The target is the bacterial mannitol-specific phosphotransferase enzyme IIA component.

Target sequence: MKLTNETVLLNQSVATKEEAIRLAGELLVKAGFVSPEYVDAMLEREKLVSTYMGNFLAIPHGTDEAKKHILNSGISLVQVPAGVEFGNGDKPAKVIIGIAGKGDDHLEVLSTVAIAFSEIEVAEQIINASNVDEINAVLEGVEL

Starting binder, a 72-residue minibinder: QKFSEKFSERMREILKKIYEIVRKMGGRDEEAQRLMEELEKNPDEDILEKLLKLVFKRLEELRERREAARRQ

Co-folded model of the target and the binder:
Amino acid sequence: MKLTNETVLLNQSVATKEEAIRLAGELLVKAGFVSPEYVDAMLEREKLVSTYMGNFLAIPHGTDEAKKHILNSGISLVQVPAGVEFGNGDKPAKVIIGIAGKGDDHLEVLSTVAIAFSEIEVAEQIINASNVDEINAVLEGVEL
Amino acid sequence: QKFSEKFSERMREILKKIYEIVRKMGGRDEEAQRLMEELEKNPDEDILEKLLKLVFKRLEELRERREAARRQ
Repeated sequence: MKLTNETVLLNQSVATKEEAIRLAGELLVKAGFVSPEYVDAMLEREKLVSTYMGNFLAIPHGTDEAKKHILNSGISLVQVPAGVEFGNGDKPAKVIIGIAGKGDDHLEVLSTVAIAFSEIEVAEQIINASNVDEINAVLEGVEL
Repeated sequence: QKFSEKFSERMREILKKIYEIVRKMGGRDEEAQRLMEELEKNPDEDILEKLLKLVFKRLEELRERREAARRQ
């Protein structure tokens, strides 16, 4: 899985987790991974159980019913160095990765991203990255 | 071998990586082991996500303990 200038937003400042999730979802729409209905499903999914994982990472994705809106598997990334609150006493999210996994890819993509970010150094390198190539280099180094 | 044949080959490889992380956290974490056992039987996103969040939490706790020990 590889990020492009069209699927990454660097150095963003957002006031709410909903803004961060919409940005991540709209990148997925622009890239042709999902239809626009998926973005609303990502917001609905966050209300059930937060997609904040730890190490400054959130992985917003849609509900099970919204999988019909996934056209191709892919990810997006929104970098928010100042952080945005996802609530529930968690530390702020600083990397928001939108996930669209078609069919059997869903659990694989979600798990692969989570395993990579379970190493705090990965999160820190991506929070501090200045361009998409630096982000991709970190992800390639952990076999993403 | 421990994981259901309902998982794809790639997903089974990913689960083996998660299993190794859980084992290295100290193999007495009952909650992590319970979630792994449930996941071995059934491919369930909610169980997988709970397990992954637990891994993040335990790894953070280990880092905090190591940092506290270095300050003493």

None of these binders has been made or tested, so every structure and binding effect is a prediction.

## Design 1: R10M, K53I, F56I

The starting binder is the first parent. Its Arg10 forms a salt bridge with target Glu108, Lys53 hydrogen-bonds to the backbone of target Ser50, and Phe56 fills a patch formed by target Met53, Gly54, Asn55, Ala114, Phe117 and Ser118.

The predicted call is much weaker binding than the parent's. The salt bridge and hydrogen bond disappear, and the smaller Ile56 misses target Phe117. Any of these losses could contribute.

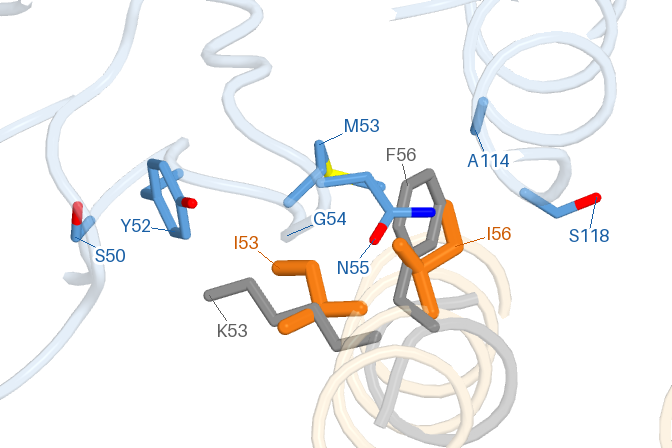
F56I and K53I near target Ser50, Met53 and Ala114, with old side chains gray, new ones orange and target residues blue. These views use one predicted model apiece and draw its polar contacts as dashes; the discussion ignores those that don't recur across predictions.

## Design 2: R10V, L52W, K53W

Binder Arg10 and Lys53 give up their polar groups, while Leu52, which rests on target Ala114, becomes tryptophan.

These swaps are expected to weaken binding sharply. No reliable bound structure emerges, so crowding by two adjacent tryptophans is only a guess.

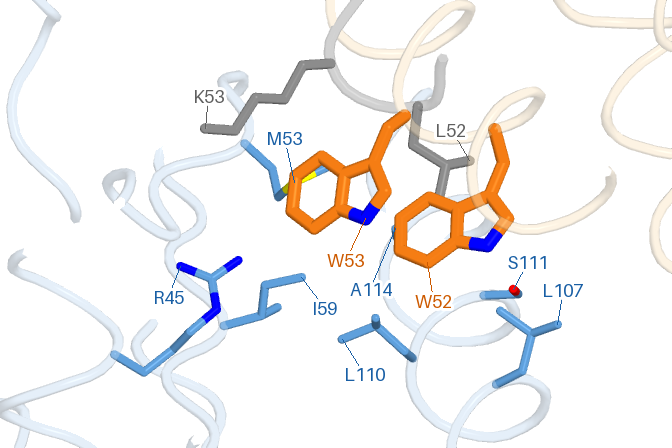
L52W and K53W beside target Met53, Leu110 and Ala114.

## Design 3: L52I, K53W, F56V

All three swaps fall on the binder's third helix, where the old residues cover target Met53 and Ala114.

This variant's modelled binding is far weaker than the parent's, and its placement is uncertain. Isoleucine and valine branch close to the backbone and suit helices less well than leucine, which may compound the loss of binder Lys53.

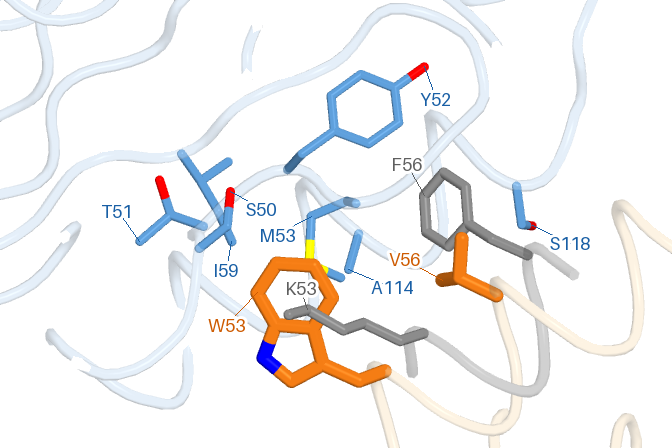
F56V and K53W near target Ser50, Met53 and Ala114.

## Design 4: K17E, F56L, R63G

In the parent, Lys17 pairs with target Glu143, Phe56 lies against target Met53 and Phe117, and Arg63 hydrogen-bonds to target Asn55 while touching Ile120.

With these swaps installed, the binder is predicted to be far inferior. Glu17 loses the salt bridge, Leu56 misses target Asn55, and Gly63 makes no lasting contact. Glycine's flexibility may also loosen the helix.

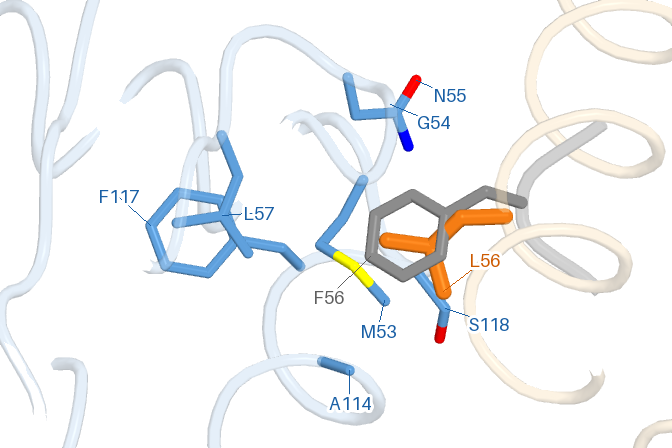
F56L among target Met53, Ala114 and Phe117.

## Design 5: K17E, K53E, F56L

Binder Lys17 and Lys53, partners of target Glu143 and Ser50, both reverse charge, and Phe56 again loses its ring.

Here's the deal: the model has this variant binding much worse. Glu17 sits near the like charge of target Glu143, and Glu53 cannot donate a hydrogen bond to the target backbone. Salt bridges gained with target Asp90 and Lys91 apparently do not compensate.

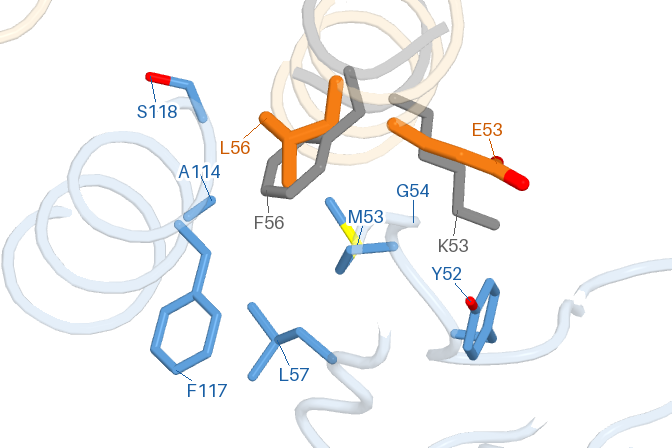
F56L and K53E around target Tyr52, Met53 and Phe117.

## Design 6: M11Q, I21M, E60R

The parent's Met11 lies against target Leu107 and Glu108, Ile21 grazes target Ile115 and Ser118, and Glu60 pairs with target Lys91.

Carrying these swaps, the binder is predicted to attach less firmly. Gln11 finds the backbone of target Asp104 and Met21 reaches target Ile115, but Arg60 has no steady partner. Binder Glu45 also loses its hydrogen bonds to target His61 and His106, so lost polar contacts plausibly outweigh the gains.

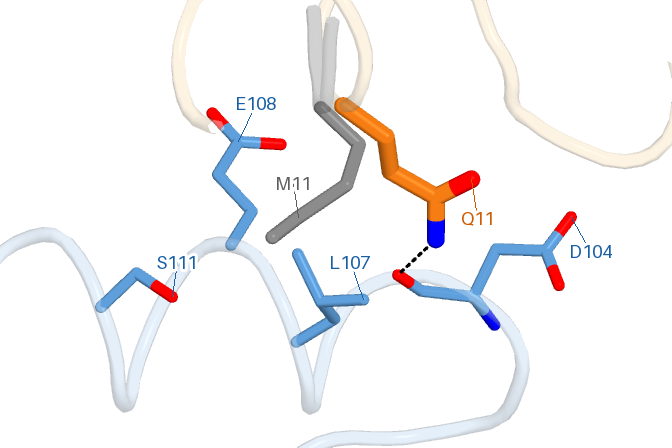
M11Q near target Asp104, Leu107 and Glu108.

## Design 7: R10Y, K53F, E60A

These swaps remove the binder's charged partners for target Glu108, Ser50 and Lys91.

The computed verdict is greatly weakened binding. The model cannot place the binder with confidence, perhaps because too few directional contacts remain to orient it.

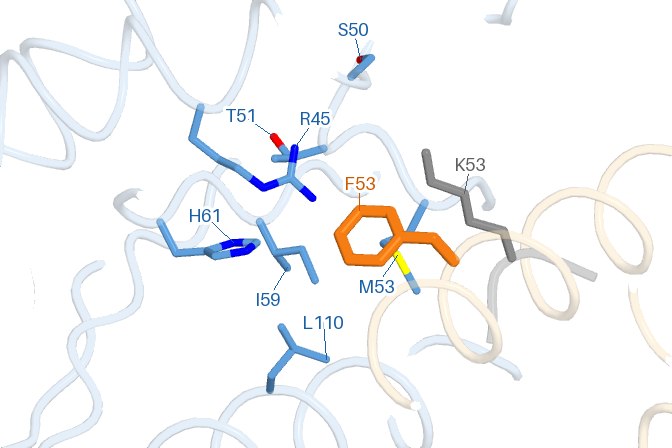
K53F near target Ser50, Thr51 and Met53.

## Design 8: R10H, E45D, F56Y

Binder Arg10 pairs with target Glu108, Glu45 hydrogen-bonds to target His61 and His106, and Phe56 faces target Ala114 and Ser118.

The trio is expected to weaken binding. Tyr56 adds hydrogen bonds to the backbone of target Ala114 and Ser118, but His10 forms no salt bridge. Asp45 pairs with target Lys67 and keeps His106 while losing His61, which suggests that glutamate's extra length matters.

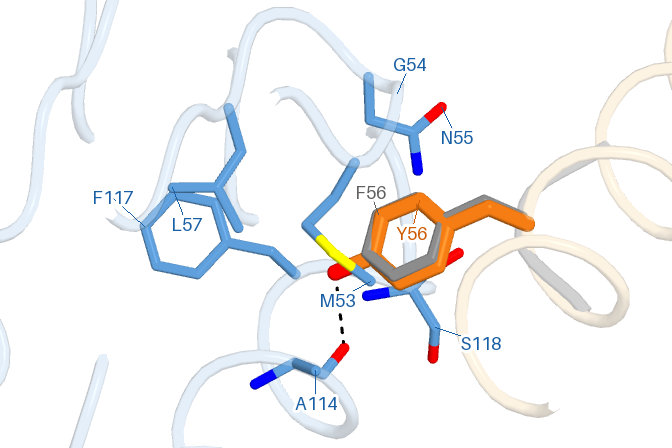
F56Y beside target Ala114, Phe117 and Ser118.

## Design 9: R10H, M11W, F56W

Binder Arg10 and Met11 both touch target Glu108, and Phe56 occupies the patch beside target Met53. All become ring-bearing residues of a new size.

This variant's predicted binding falls far below the parent's. His10 hydrogen-bonds to target Glu108, Trp11 keeps only target Leu107, and Trp56 extends to target Leu57. The contacts do not readily explain so large a drop.

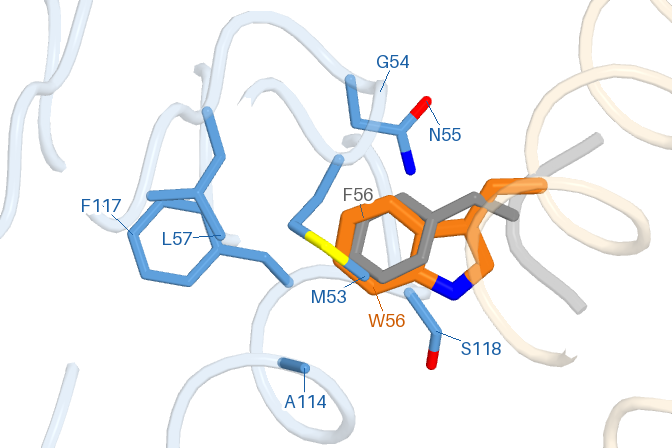
F56W among target Met53, Leu57 and Phe117.

## Design 10: I14E, V55I, L59E

The parent's Ile14 touches target Glu108. Its Leu59 rests on target Ser118, which Val55 only brushes.

With these swaps in place, the binder is predicted to be about equivalent, and the parent stays. Glu14 hydrogen-bonds to target Thr112, while Ile55 and Glu59 merely skim target Ser118. Binder Lys17 loses its salt bridge, suggesting that this pairing is dispensable.

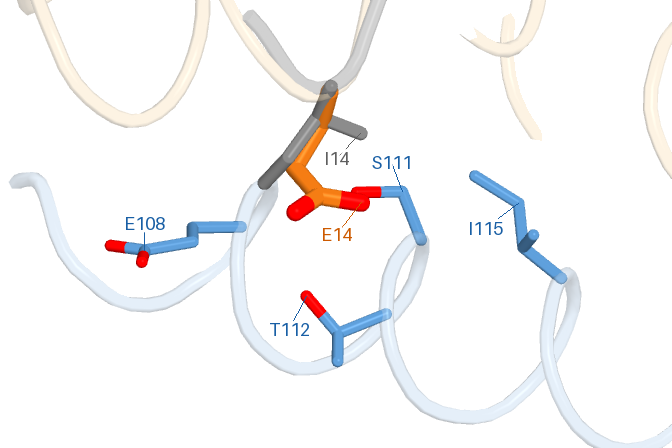
I14E near target Glu108, Thr112 and Ile115.

## Design 11: R10Y, K17F, K53A

Binder Arg10, Lys17 and Lys53, which engage target Glu108, Glu143 and Ser50, all lose their positive charge.

The upshot is much worse predicted binding, with no dependable pose. Alanine is small, so crowding at binder position 53 cannot explain this case. Losing lysine's hydrogen bond is a more consistent suspect.

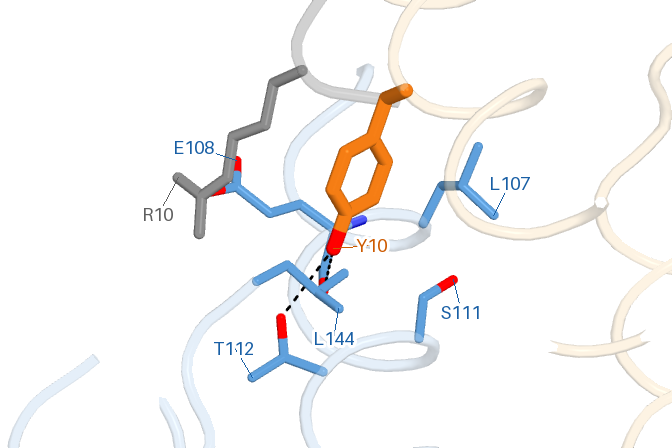
R10Y beside target Leu107, Glu108 and Ser111.

## Design 12: I21V, E45Y, K53R

Binder Ile21 grazes target Ile115, Glu45 bonds to target His61 and His106, and Lys53 reaches the backbone of target Ser50.

Carrying these swaps, the binder is expected to hold far less firmly. Val21 loses contact, and Tyr45 leans on target His106 and Leu107 without hydrogen bonding. Arg53 keeps its bond to target Ser50 and adds one to Tyr52, so losing binder Glu45 seems the likelier cause.

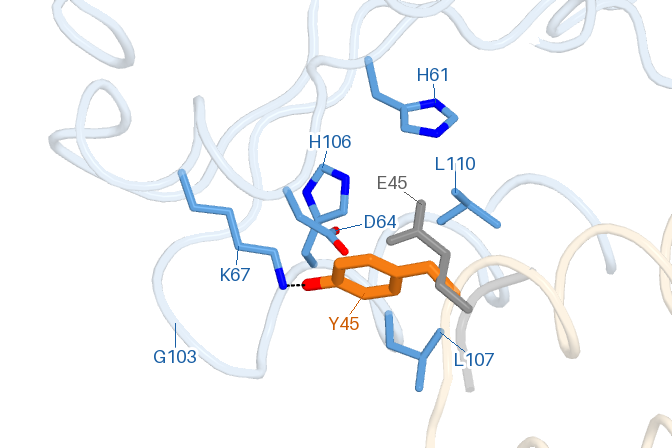
E45Y near target His61, His106 and Leu107.

## Design 13: E45R, F56W, L59Y

Binder Glu45, between the target histidines, reverses charge. Phe56 and Leu59, both touching target Ser118, grow larger.

The prediction is severely weakened binding, without a trustworthy complex. Arginine cannot accept hydrogen bonds as glutamate does, and the larger rings may crowd each other, though neither idea can be checked here.

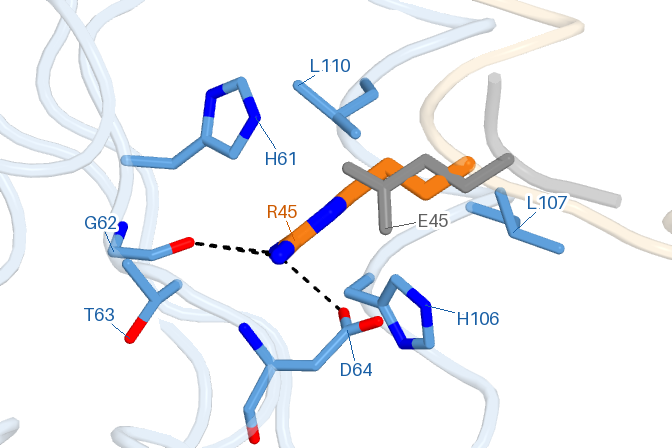
E45R near target His61, Asp64 and His106.

## Design 14: R10F, Q33E, F56I

Binder Arg10 pairs with target Glu108, Gln33 on the second helix has no steady target contact, and Phe56 reaches target Phe117.

These swaps are expected to weaken binding. Phe10 touches target Glu108 and Ser111, Glu33 stays uninvolved, and Ile56 misses target Phe117. Binder Met11 loses its contacts, so the new ring at position 10 may disturb the first helix's fit.

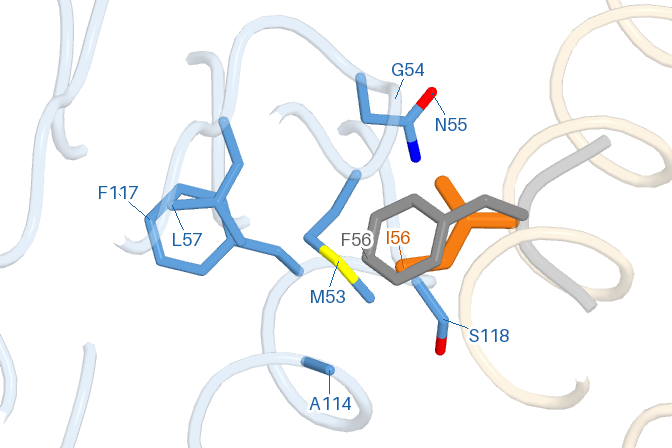
F56I among target Met53, Ala114 and Ser118.

## Design 15: E49L, L52Y, R63A

The parent's Glu49 pairs with target Arg45, Leu52 rests on target Ala114, and Arg63 meets target Asn55 and Ile120.

This variant's computed binding is weaker than the parent's. Leu49 touches target Met53, and Tyr52 hydrogen-bonds to target Ser111, but Ala63 reaches nothing. The lost arginine contacts or tyrosine's bulk could be responsible.

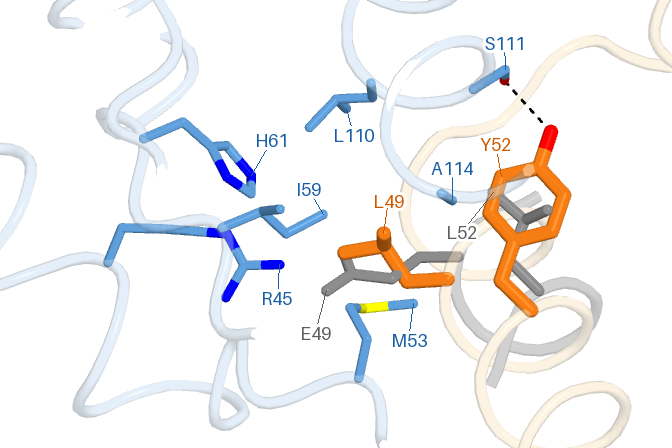
L52Y and E49L near target Arg45, Met53 and Ser111.

## Design 16: D44S, F56I, L59K

Binder Asp44 sits in a loop without steady target contact, while Phe56 and Leu59 both touch target Ser118.

With these swaps installed, the binder is predicted to roughly match the parent, which is retained. Ser44 stays uninvolved, and Ile56 keeps the patch except for target Phe117. Lys59 pairs with target Glu119, and binder Lys57 and Glu64 pair with target Asp90 and Lys91. Position 56 apparently can do without a ring.

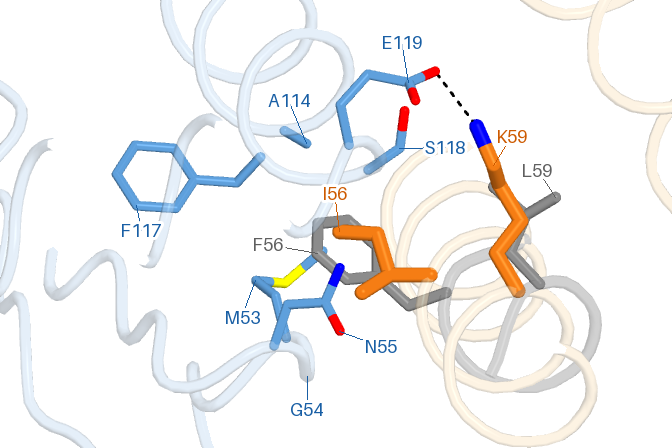
F56I and L59K near target Met53, Ser118 and Glu119.

## Design 17: I21L, E49M, F56I

Binder Ile21 lightly touches target Ile115, Glu49 forms a salt bridge with target Arg45, and Phe56 covers the patch beside target Met53.

Here's the deal: this variant is predicted to bind better, and it becomes the parent. Leu21 settles against target Ile115, Ile56 sits as in design 16, and Met49 spreads across target Thr51, Met53 and Ile59. Binder Glu45 takes over the pairing with target Arg45. A flexible methionine may therefore add nonpolar packing at little electrostatic cost, although no swap is tested alone.

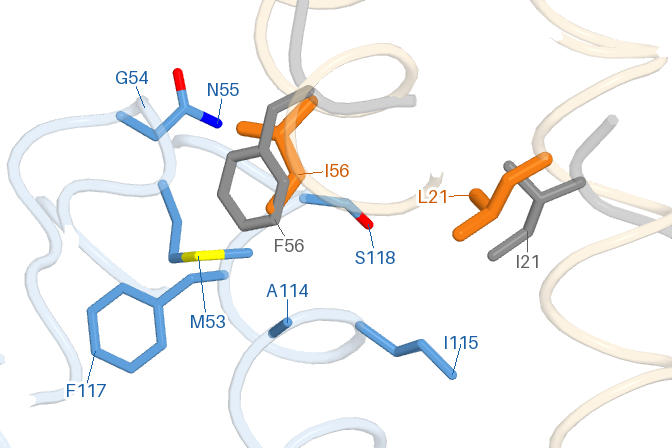
F56I and I21L near target Met53, Ile115 and Ser118.

## Design 18: R10M, D44T, R58A

In the new parent, Arg10 still pairs with target Glu108, while Asp44 and Arg58 have no steady target contact.

Carrying these swaps, the binder is predicted to attach more firmly, and all three are kept. Met10 lies against target Glu108, Thr44 brushes target Leu107, and Ala58 stays clear. Binder Phe7, Ile14 and Lys17 gain contact with target Leu107, Ser111 and Ile115, respectively.

The first helix may simply sit better, though the credit is shared. Design 1 also had R10M and F56I, which casts suspicion on its K53I, but the backgrounds differ in other ways too.

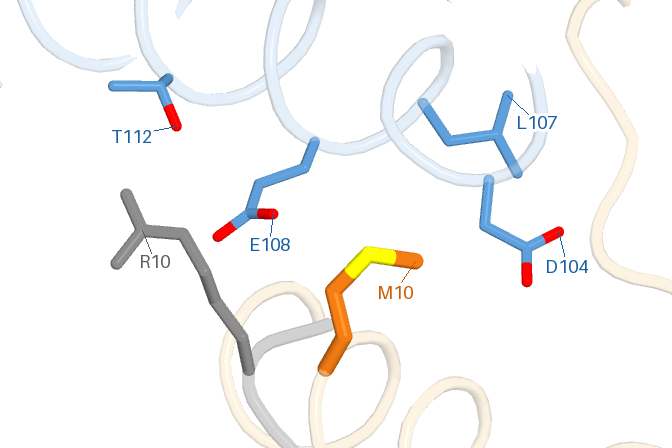
R10M beside target Asp104, Leu107 and Glu108.

## What this target wants

The best design is design 18, which carries R10M, I21L, D44T, E49M, F56I and R58A. It is predicted to bind better than the start, with a confidently modelled interface.

Final sequence: QKFSEKFSEMMREILKKIYELVRKMGGRDEEAQRLMEELEKNPTEDILMKLLKLVIKALEELRERREAARRQ

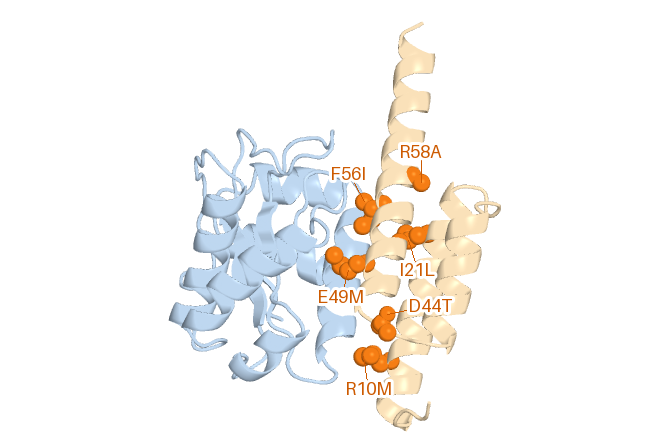
The final complex, with the target pale blue, the binder pale orange and changed side chains as orange spheres.

The predictions favor a mostly nonpolar face. Binder Phe7, Met10, Met11, Ile14, Leu21, Leu48 and Leu52 line the target helix running through Leu107, Ser111 and Ile115. Flexible Met49 and medium-sized Ile56 cover the region around target Met53.

They also favor keeping two polar anchors: binder Glu45 for target Arg45, His61 and His106, and binder Lys53 for the backbone of target Ser50. Every design that replaces either fares worse, though always with other swaps present. At the edge, binder Lys57 suits target Asp90, Glu60 and Glu64 suit target Lys91, and Arg63 supplies the reach to target Ile120.

The predictions argue against tryptophan or tyrosine in the packed center, charge reversals at binder positions 17, 45, 53 and 60, and trimming binder Arg63. The starting salt bridges from binder positions 10 and 49 appear expendable when methionine takes their place and the anchors remain.